The target is a DUF1272 domain-containing protein from Pseudomonadota.

Target sequence: MLEMRTSCEHCAKALPMGSEEAVICSYECTFCTECAAGPLQGQCPNCRGELVRRPRRVPKDAVD

Starting nanobody (VHH), numbered sequentially along the chain: QVQLQESGGGLVQPGGSLRLSCAASGTTDHLLRMGWYRQAPGKERELVASIFLIGMTDYAESVEGRFTISRDNVKNTLYLQMNSLKPEDTAMYYCRDFRHDSWGQGTQVTVSS

All structures below are computed, and every gain, loss or lack of change is likewise an estimate rather than a measurement.

## Design 1: positions 33 and 52

The binder receives p.Arg33His in CDR1 and p.Phe52Ile in CDR2. Arg33 hydrogen-bonds to the backbone of target Glu9 and His10 and leans on His10, while Phe52 touches target His10, Phe31 and Pro45.

Predicted affinity falls sharply, and the complex cannot be modelled reliably. Histidine lacks arginine's reach and isoleucine lacks a flat ring, so either could be responsible.

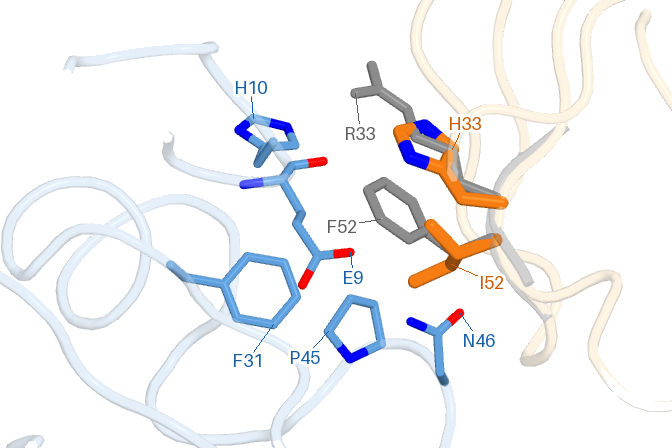
Binder p.Arg33His and p.Phe52Ile overlaid on the earlier pose near target Glu9, His10 and Phe31, with old side chains gray, new ones orange and target residues blue. The close-ups each come from a single predicted structure, whose polar contacts are dashed; the text counts only contacts that most of the models share.

## Design 2: positions 33 and 54

Here p.Arg33Ser accompanies p.Ile54Lys. Ile54, in CDR2, forms a main-chain hydrogen bond with target Pro45 and rests against Pro45, Asn46 and Arg48.

The pair is predicted to be strongly deleterious, with no dependable binding mode. Serine is probably too short for Arg33's hydrogen bonds, and lysine may be repelled by target Arg48.

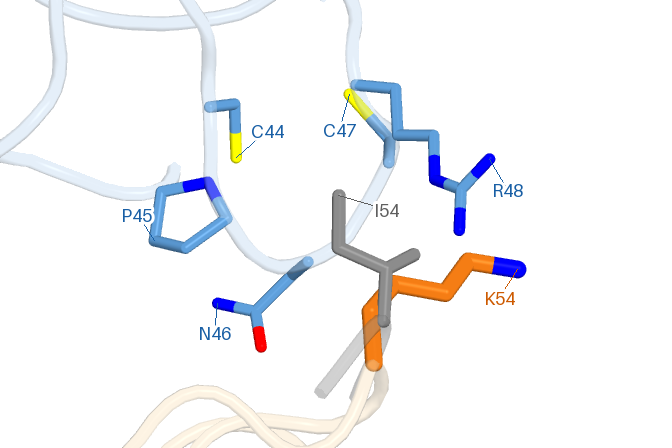
Binder p.Ile54Lys beside target Pro45, Asn46 and Arg48.

## Design 3: positions 33 and 53

This design combines p.Arg33Tyr with p.Leu53Val. Leu53, in CDR2, lies against target Asn46 and hydrogen-bonds to it through its own backbone.

It is far inferior by the score, and its placement is uncertain. Valine still has that backbone group, so suspicion leans toward the loss of Arg33, although branching near the backbone could also disturb CDR2.

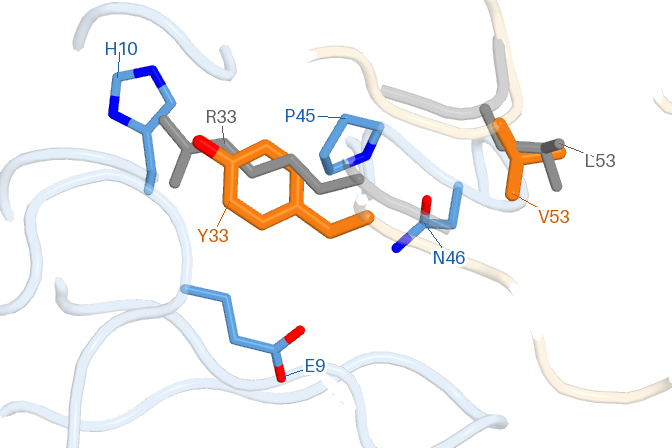
Binder p.Arg33Tyr and p.Leu53Val with target Glu9, His10 and Asn46.

## Design 4: positions 33 and 53 again

The replacements p.Arg33Asn and p.Leu53Asp alter the binder residues facing target Glu9 and His10, and Asn46, respectively.

Predicted affinity is much lower, and no trustworthy complex emerges. All four designs lacking Arg33 fare badly, suggesting that its long, positive side chain suits the Glu9 region. Each carries a second replacement, however, so the evidence is indirect.

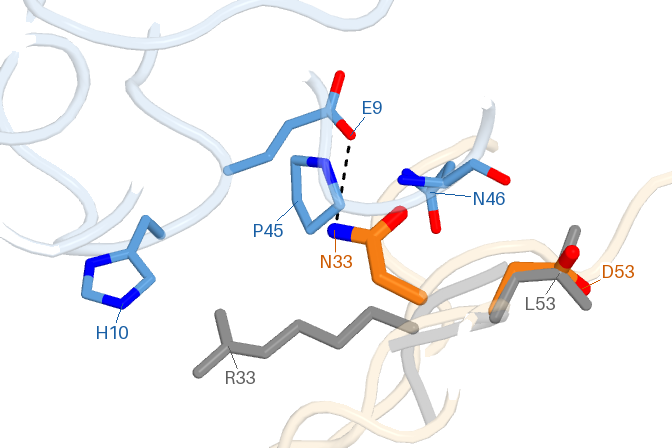
Binder p.Arg33Asn and p.Leu53Asp near target Glu9, His10 and Asn46.

## Design 5: positions 54 and 99

Next come p.Ile54Phe, beside the target's Pro45 loop, and p.Arg99Ser in CDR3. Arg99 forms a salt bridge with target Glu9 and touches target Arg5 despite their shared charge.

The combination is predicted to be very harmful, leaving the binding mode unresolved. Serine cannot make the salt bridge, and phenylalanine may crowd the loop.

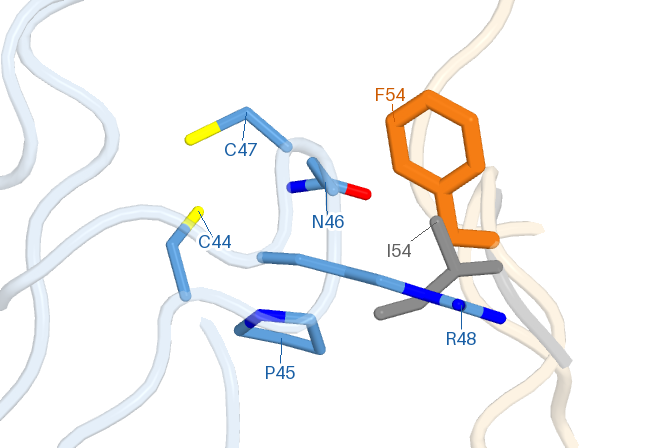
Binder p.Ile54Phe next to target Pro45, Asn46 and Arg48.

## Design 6: position 52

The single replacement p.Phe52Leu changes the binder ring that touches target His10, Phe31 and Pro45.

Predicted affinity decreases greatly, and the model finds no convincing arrangement. Hydrophobicity alone seems insufficient here: the three target rings probably favor a broad, flat partner.

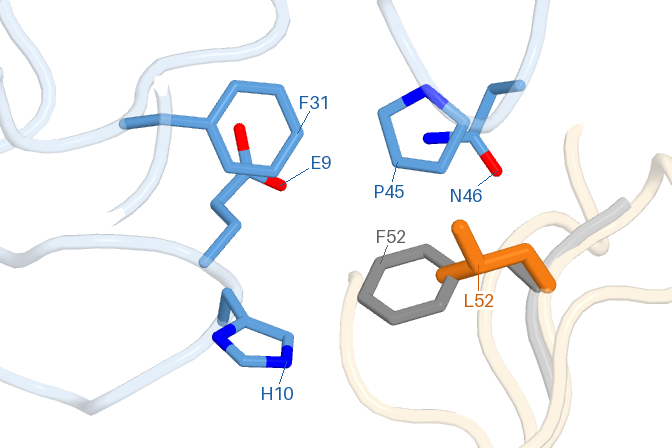
Binder p.Phe52Leu overlaid on the earlier pose among target His10, Phe31 and Pro45.

## Design 7: position 99

With p.Arg99Pro, only the binder's contact with target Arg5 and Glu9 is altered.

This is predicted to be severely deleterious, and the docking is unreliable. Proline removes the charge and restricts the backbone, so both a lost salt bridge and a distorted CDR3 are plausible.

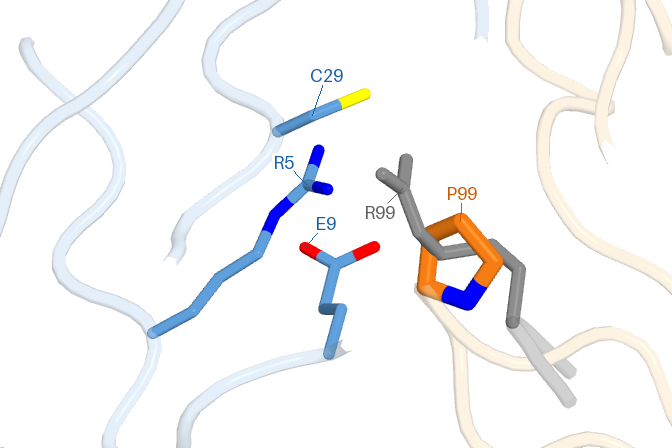
Binder p.Arg99Pro near target Arg5, Glu9 and Cys29.

## Design 8: position 54

The replacement p.Ile54Leu puts an isomer in place of the binder residue touching target Pro45, Asn46 and Arg48.

It is predicted to be beneficial and becomes the best design so far. Leu54 keeps those contacts and the main-chain hydrogen bond, and also reaches target Cys47. Branching one carbon farther out apparently fits this loop better.

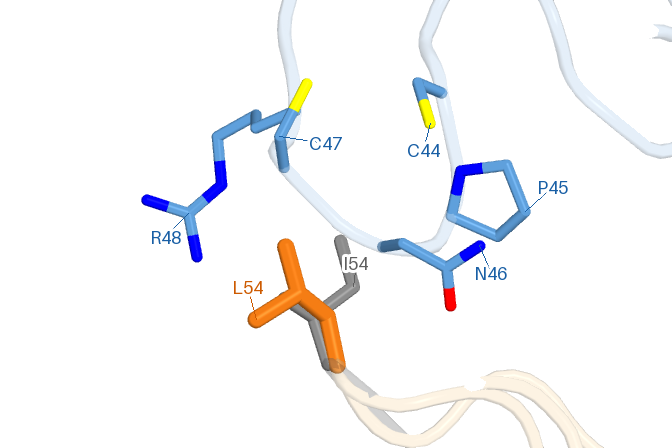
Binder p.Ile54Leu against target Pro45, Asn46, Cys47 and Arg48.

## Design 9: positions 52 and 54

Here p.Phe52Tyr adds a hydroxyl to the ring facing target His10, Phe31 and Pro45, while p.Leu54Ile reverts the residue along target Pro45 to Arg48.

Predicted affinity is lower than for the best design so far. Tyr52 hydrogen-bonds to His10 but leaves Phe31, and Ile54 loses Cys47. Binder Arg33 and Met56 stop resting on His10, and binder Asp58 loses its hydrogen bond to it. The hydroxyl may displace these neighbors, but the reversion alone could explain the decline.

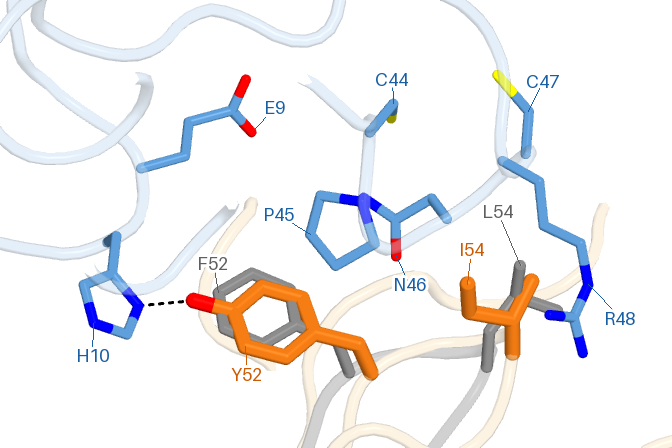
Binder p.Phe52Tyr and p.Leu54Ile with target His10, Pro45 and Cys47.

## Design 10: positions 32 and 57

The Leu54 design receives p.Leu32Phe in CDR1 and p.Thr57Pro in CDR2. Leu32 touches only target Asn46, and Thr57 has no lasting target contact.

The result is superior by the score, and both replacements are carried forward. Phe32 spans target Tyr27, Cys29 and Asn46, while Pro57 stays off the target. Binder His30 gains contact with Tyr27, and Phe52 with Glu9 and Asn46, although Arg33 and Met56 lose hold of His10. The larger ring plausibly covers more surface and proline may stiffen CDR2, but their contributions cannot be separated.

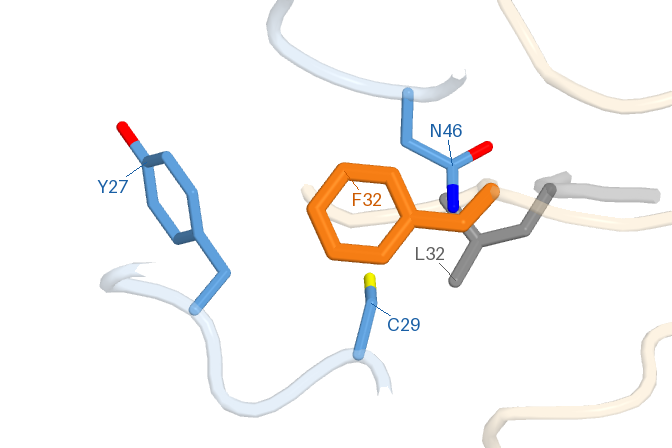
Binder p.Leu32Phe with target Tyr27, Cys29 and Asn46.

## Design 11: position 99

The replacement p.Arg99Glu reverses a charge. In the best design so far, Arg99 lies against target Arg5 and hydrogen-bonds to the backbone of target Tyr27.

Predicted affinity decreases. Glu99 forms a salt bridge with Arg5, but the Tyr27 hydrogen bond and the close packing against Arg5 disappear. Arginine's length and hydrogen-bond donors seem to be worth more than matching the nearest charge.

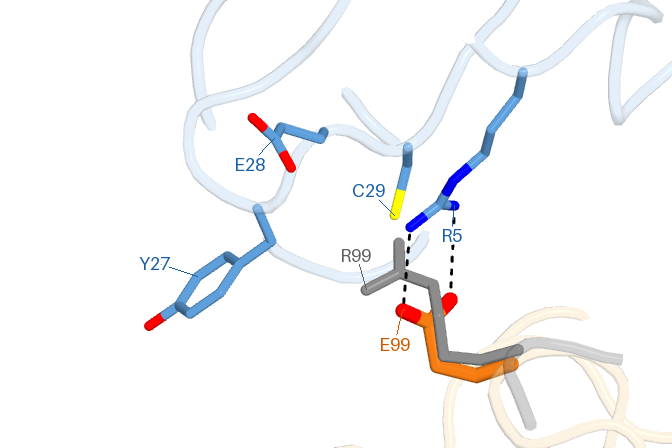
Binder p.Arg99Glu near target Arg5 and Tyr27.

## Design 12: position 54

With p.Leu54Gly, the binder gives up the side chain lying along target Pro45, Asn46, Cys47 and Arg48.

The replacement is predicted to be harmful. Gly54 keeps the Pro45 hydrogen bond and adds backbone bonds to Asn46 and Arg48, but the side-chain packing is gone, as is binder His30's contact with target Tyr27. The extra bonds apparently cannot offset the lost packing and greater flexibility.

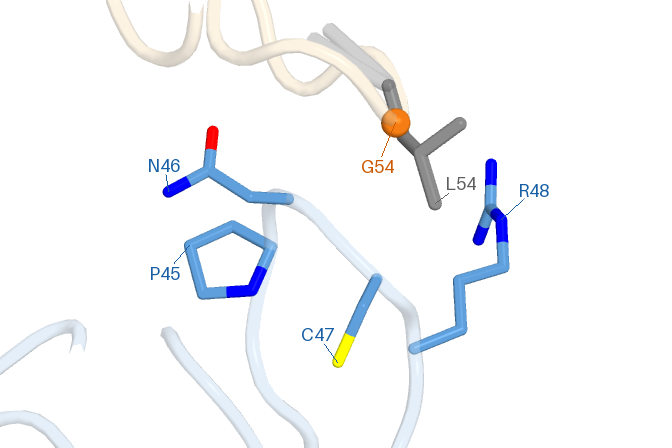
Binder p.Leu54Gly beside target Pro45, Asn46, Cys47 and Arg48.

## Design 13: positions 53 and 100

This design introduces p.Leu53Arg and p.His100Arg. Leu53 touches target Asn46 and bonds to it through the backbone, while His100, in CDR3, makes no persistent target contact.

Predicted affinity increases, making this the best design so far, with both arginines retained. Arg53 makes the same contacts as leucine, and Arg100 does not engage the target. The contacts do not explain the gain, and neither replacement can be credited alone.

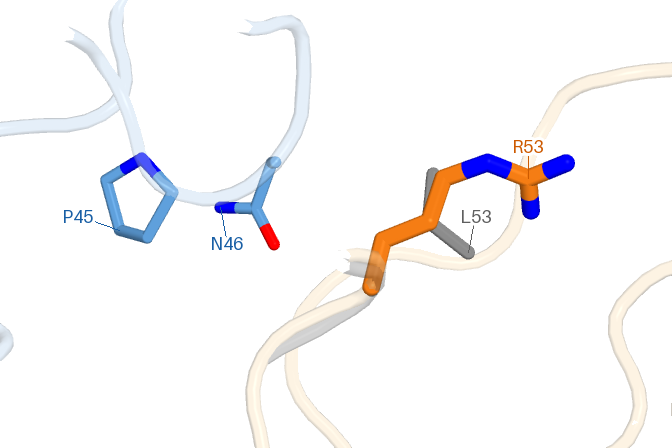
Binder p.Leu53Arg next to target Pro45 and Asn46.

## Design 14: positions 55 and 99

The replacements are p.Gly55Tyr and p.Arg99Asn. Gly55, in CDR2, only grazes target Pro45, whereas Arg99 meets target Arg5 and the Tyr27 backbone.

Together they are predicted to be highly deleterious, and the binder's position becomes uncertain. Tyrosine may strain a turn that needs glycine, and asparagine is probably too short to stand in for arginine.

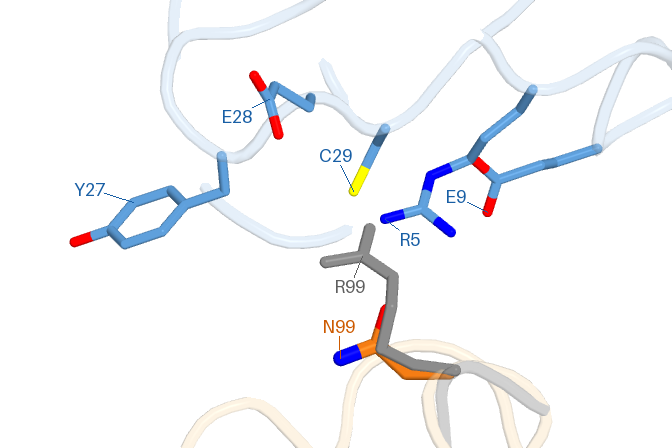
Binder p.Arg99Asn overlaid on the earlier pose near target Arg5, Glu9 and Tyr27.

## Design 15: positions 52 and 53

Here p.Phe52Gln joins p.Arg53Gly. Phe52 now touches target Glu9, His10, Phe31, Pro45 and Asn46, and Arg53 sits against Asn46.

The design is markedly inferior by the score and yields no credible complex. Glutamine puts a polar group where a hydrophobic ring seems preferred, and glycine may loosen CDR2.

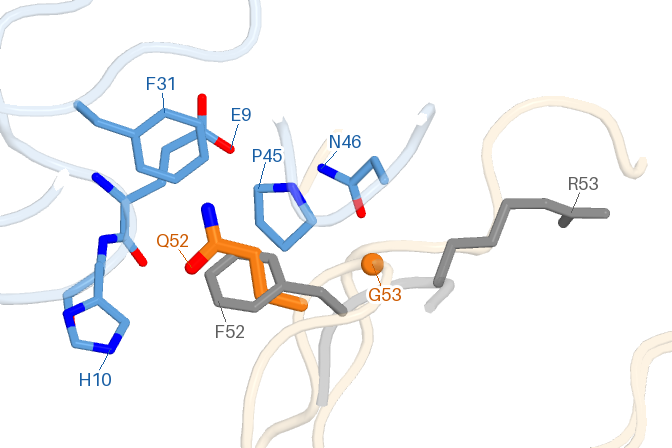
Binder p.Phe52Gln and p.Arg53Gly overlaid on the earlier pose near target His10, Phe31 and Asn46.

## Design 16: positions 52 and 99

The pair p.Phe52Leu and p.Arg99Ile changes the binder's contacts with the patch around target Phe31 and with target Arg5 and Tyr27.

Predicted affinity is far lower, with no well-defined arrangement. Leu52 alone was very damaging in design 6 and may be enough here, though isoleucine also cannot supply arginine's side-chain hydrogen bonds.

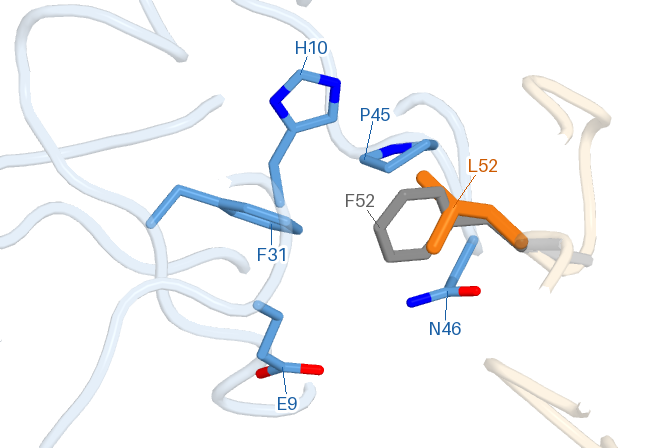
Binder p.Phe52Leu overlaid on the earlier pose with target His10, Phe31 and Pro45.

## Design 17: positions 52 and 56

Two histidines enter CDR2 through p.Phe52His and p.Met56His. Phe52 occupies the patch around target Phe31, and Met56 rests on target Pro39 and Leu40.

The pair is predicted to be very harmful. His52 hydrogen-bonds to target His10 and the Glu9 backbone and still touches Glu9, Phe31 and Pro45, but loses Asn46. His56 touches His10, Leu40 and Pro45 but leaves Pro39. Burying two polar rings may cost more than the new bonds return.

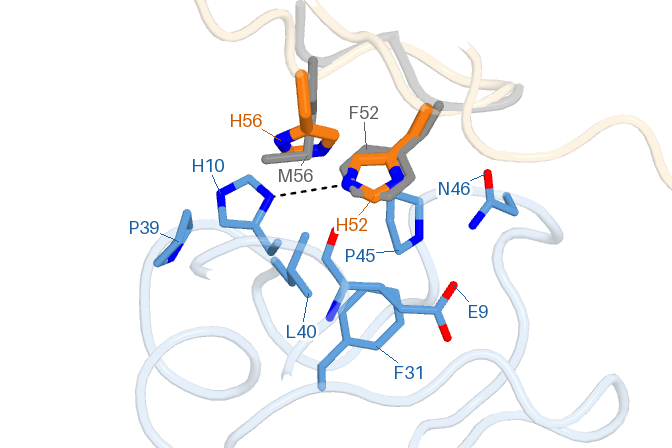
Binder p.Phe52His and p.Met56His with target Glu9, His10, Phe31, Leu40 and Pro45.

## Design 18: position 52

On its own, p.Phe52Ser removes the binder ring that contacts target Glu9, His10, Phe31, Pro45 and Asn46.

Predicted affinity drops steeply. Ser52 retains only Pro45, hydrogen-bonding to its backbone. Binder Arg33 gains packing against target Glu9, while Arg99 gains a salt bridge with target Glu3 and a backbone hydrogen bond to Arg5. These evidently fail to compensate for the ring's broad hydrophobic contact.

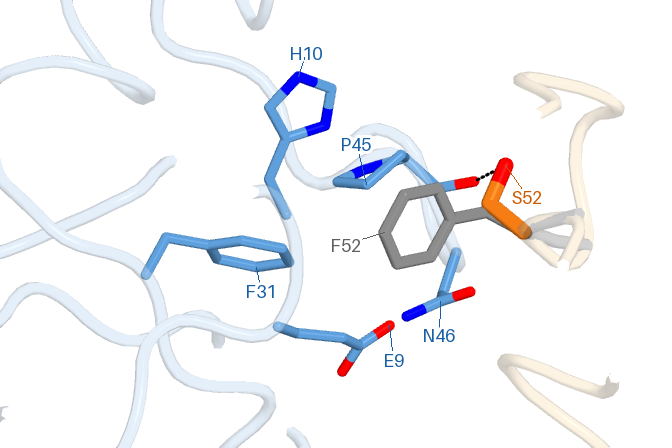
Binder p.Phe52Ser near target His10, Phe31 and Pro45.

## What this target wants from a binder

The best overall is design 13, carrying p.Leu32Phe, p.Leu53Arg, p.Ile54Leu, p.Thr57Pro and p.His100Arg. Its predicted affinity is much higher than the starting nanobody's, and its interface is modelled with confidence.

Final sequence: QVQLQESGGGLVQPGGSLRLSCAASGTTDHLFRMGWYRQAPGKERELVASIFRLGMPDYAESVEGRFTISRDNVKNTLYLQMNSLKPEDTAMYYCRDFRRDSWGQGTQVTVSS

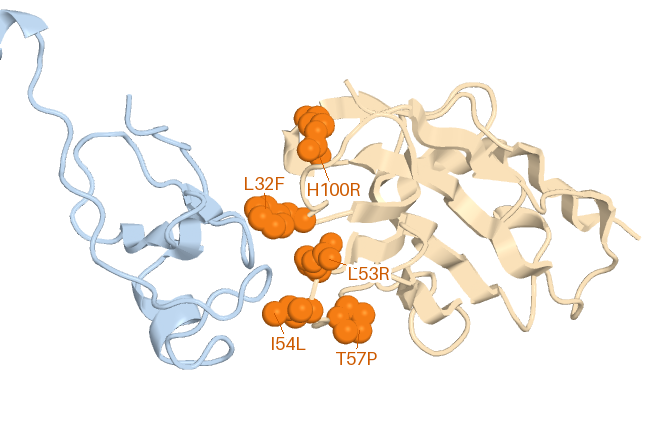
The whole final complex, with the target pale blue, the binder pale orange and side chains that differ from the start as orange spheres.

The predictions favor a CDR2 centered on Phe52, whose nonpolar ring meets target Glu9, His10, Phe31, Pro45 and Asn46. Beside it, binder positions 53 and 54 hydrogen-bond through their backbones to the target's Pro45 and Asn46 loop. Leucine suits position 54 better than isoleucine or glycine, and binder Met56 covers target Pro39 and Leu40.

Around this core, they favor a long hydrogen-bond donor at binder position 99, where arginine reaches the target's Tyr27 backbone despite nearby Arg5. Arg33, bonded to the target's Glu9 backbone, also looks worth keeping, though it is never replaced alone. Phe32 offers an aromatic surface to target Tyr27 and Cys29, but its support comes only jointly with Pro57, as does that of Arg53 with Arg100.

The predictions argue against aliphatic or polar replacements of Phe52, against shortening either Arg33 or Arg99, and against trading well-fitted packing for an extra hydrogen bond or salt bridge.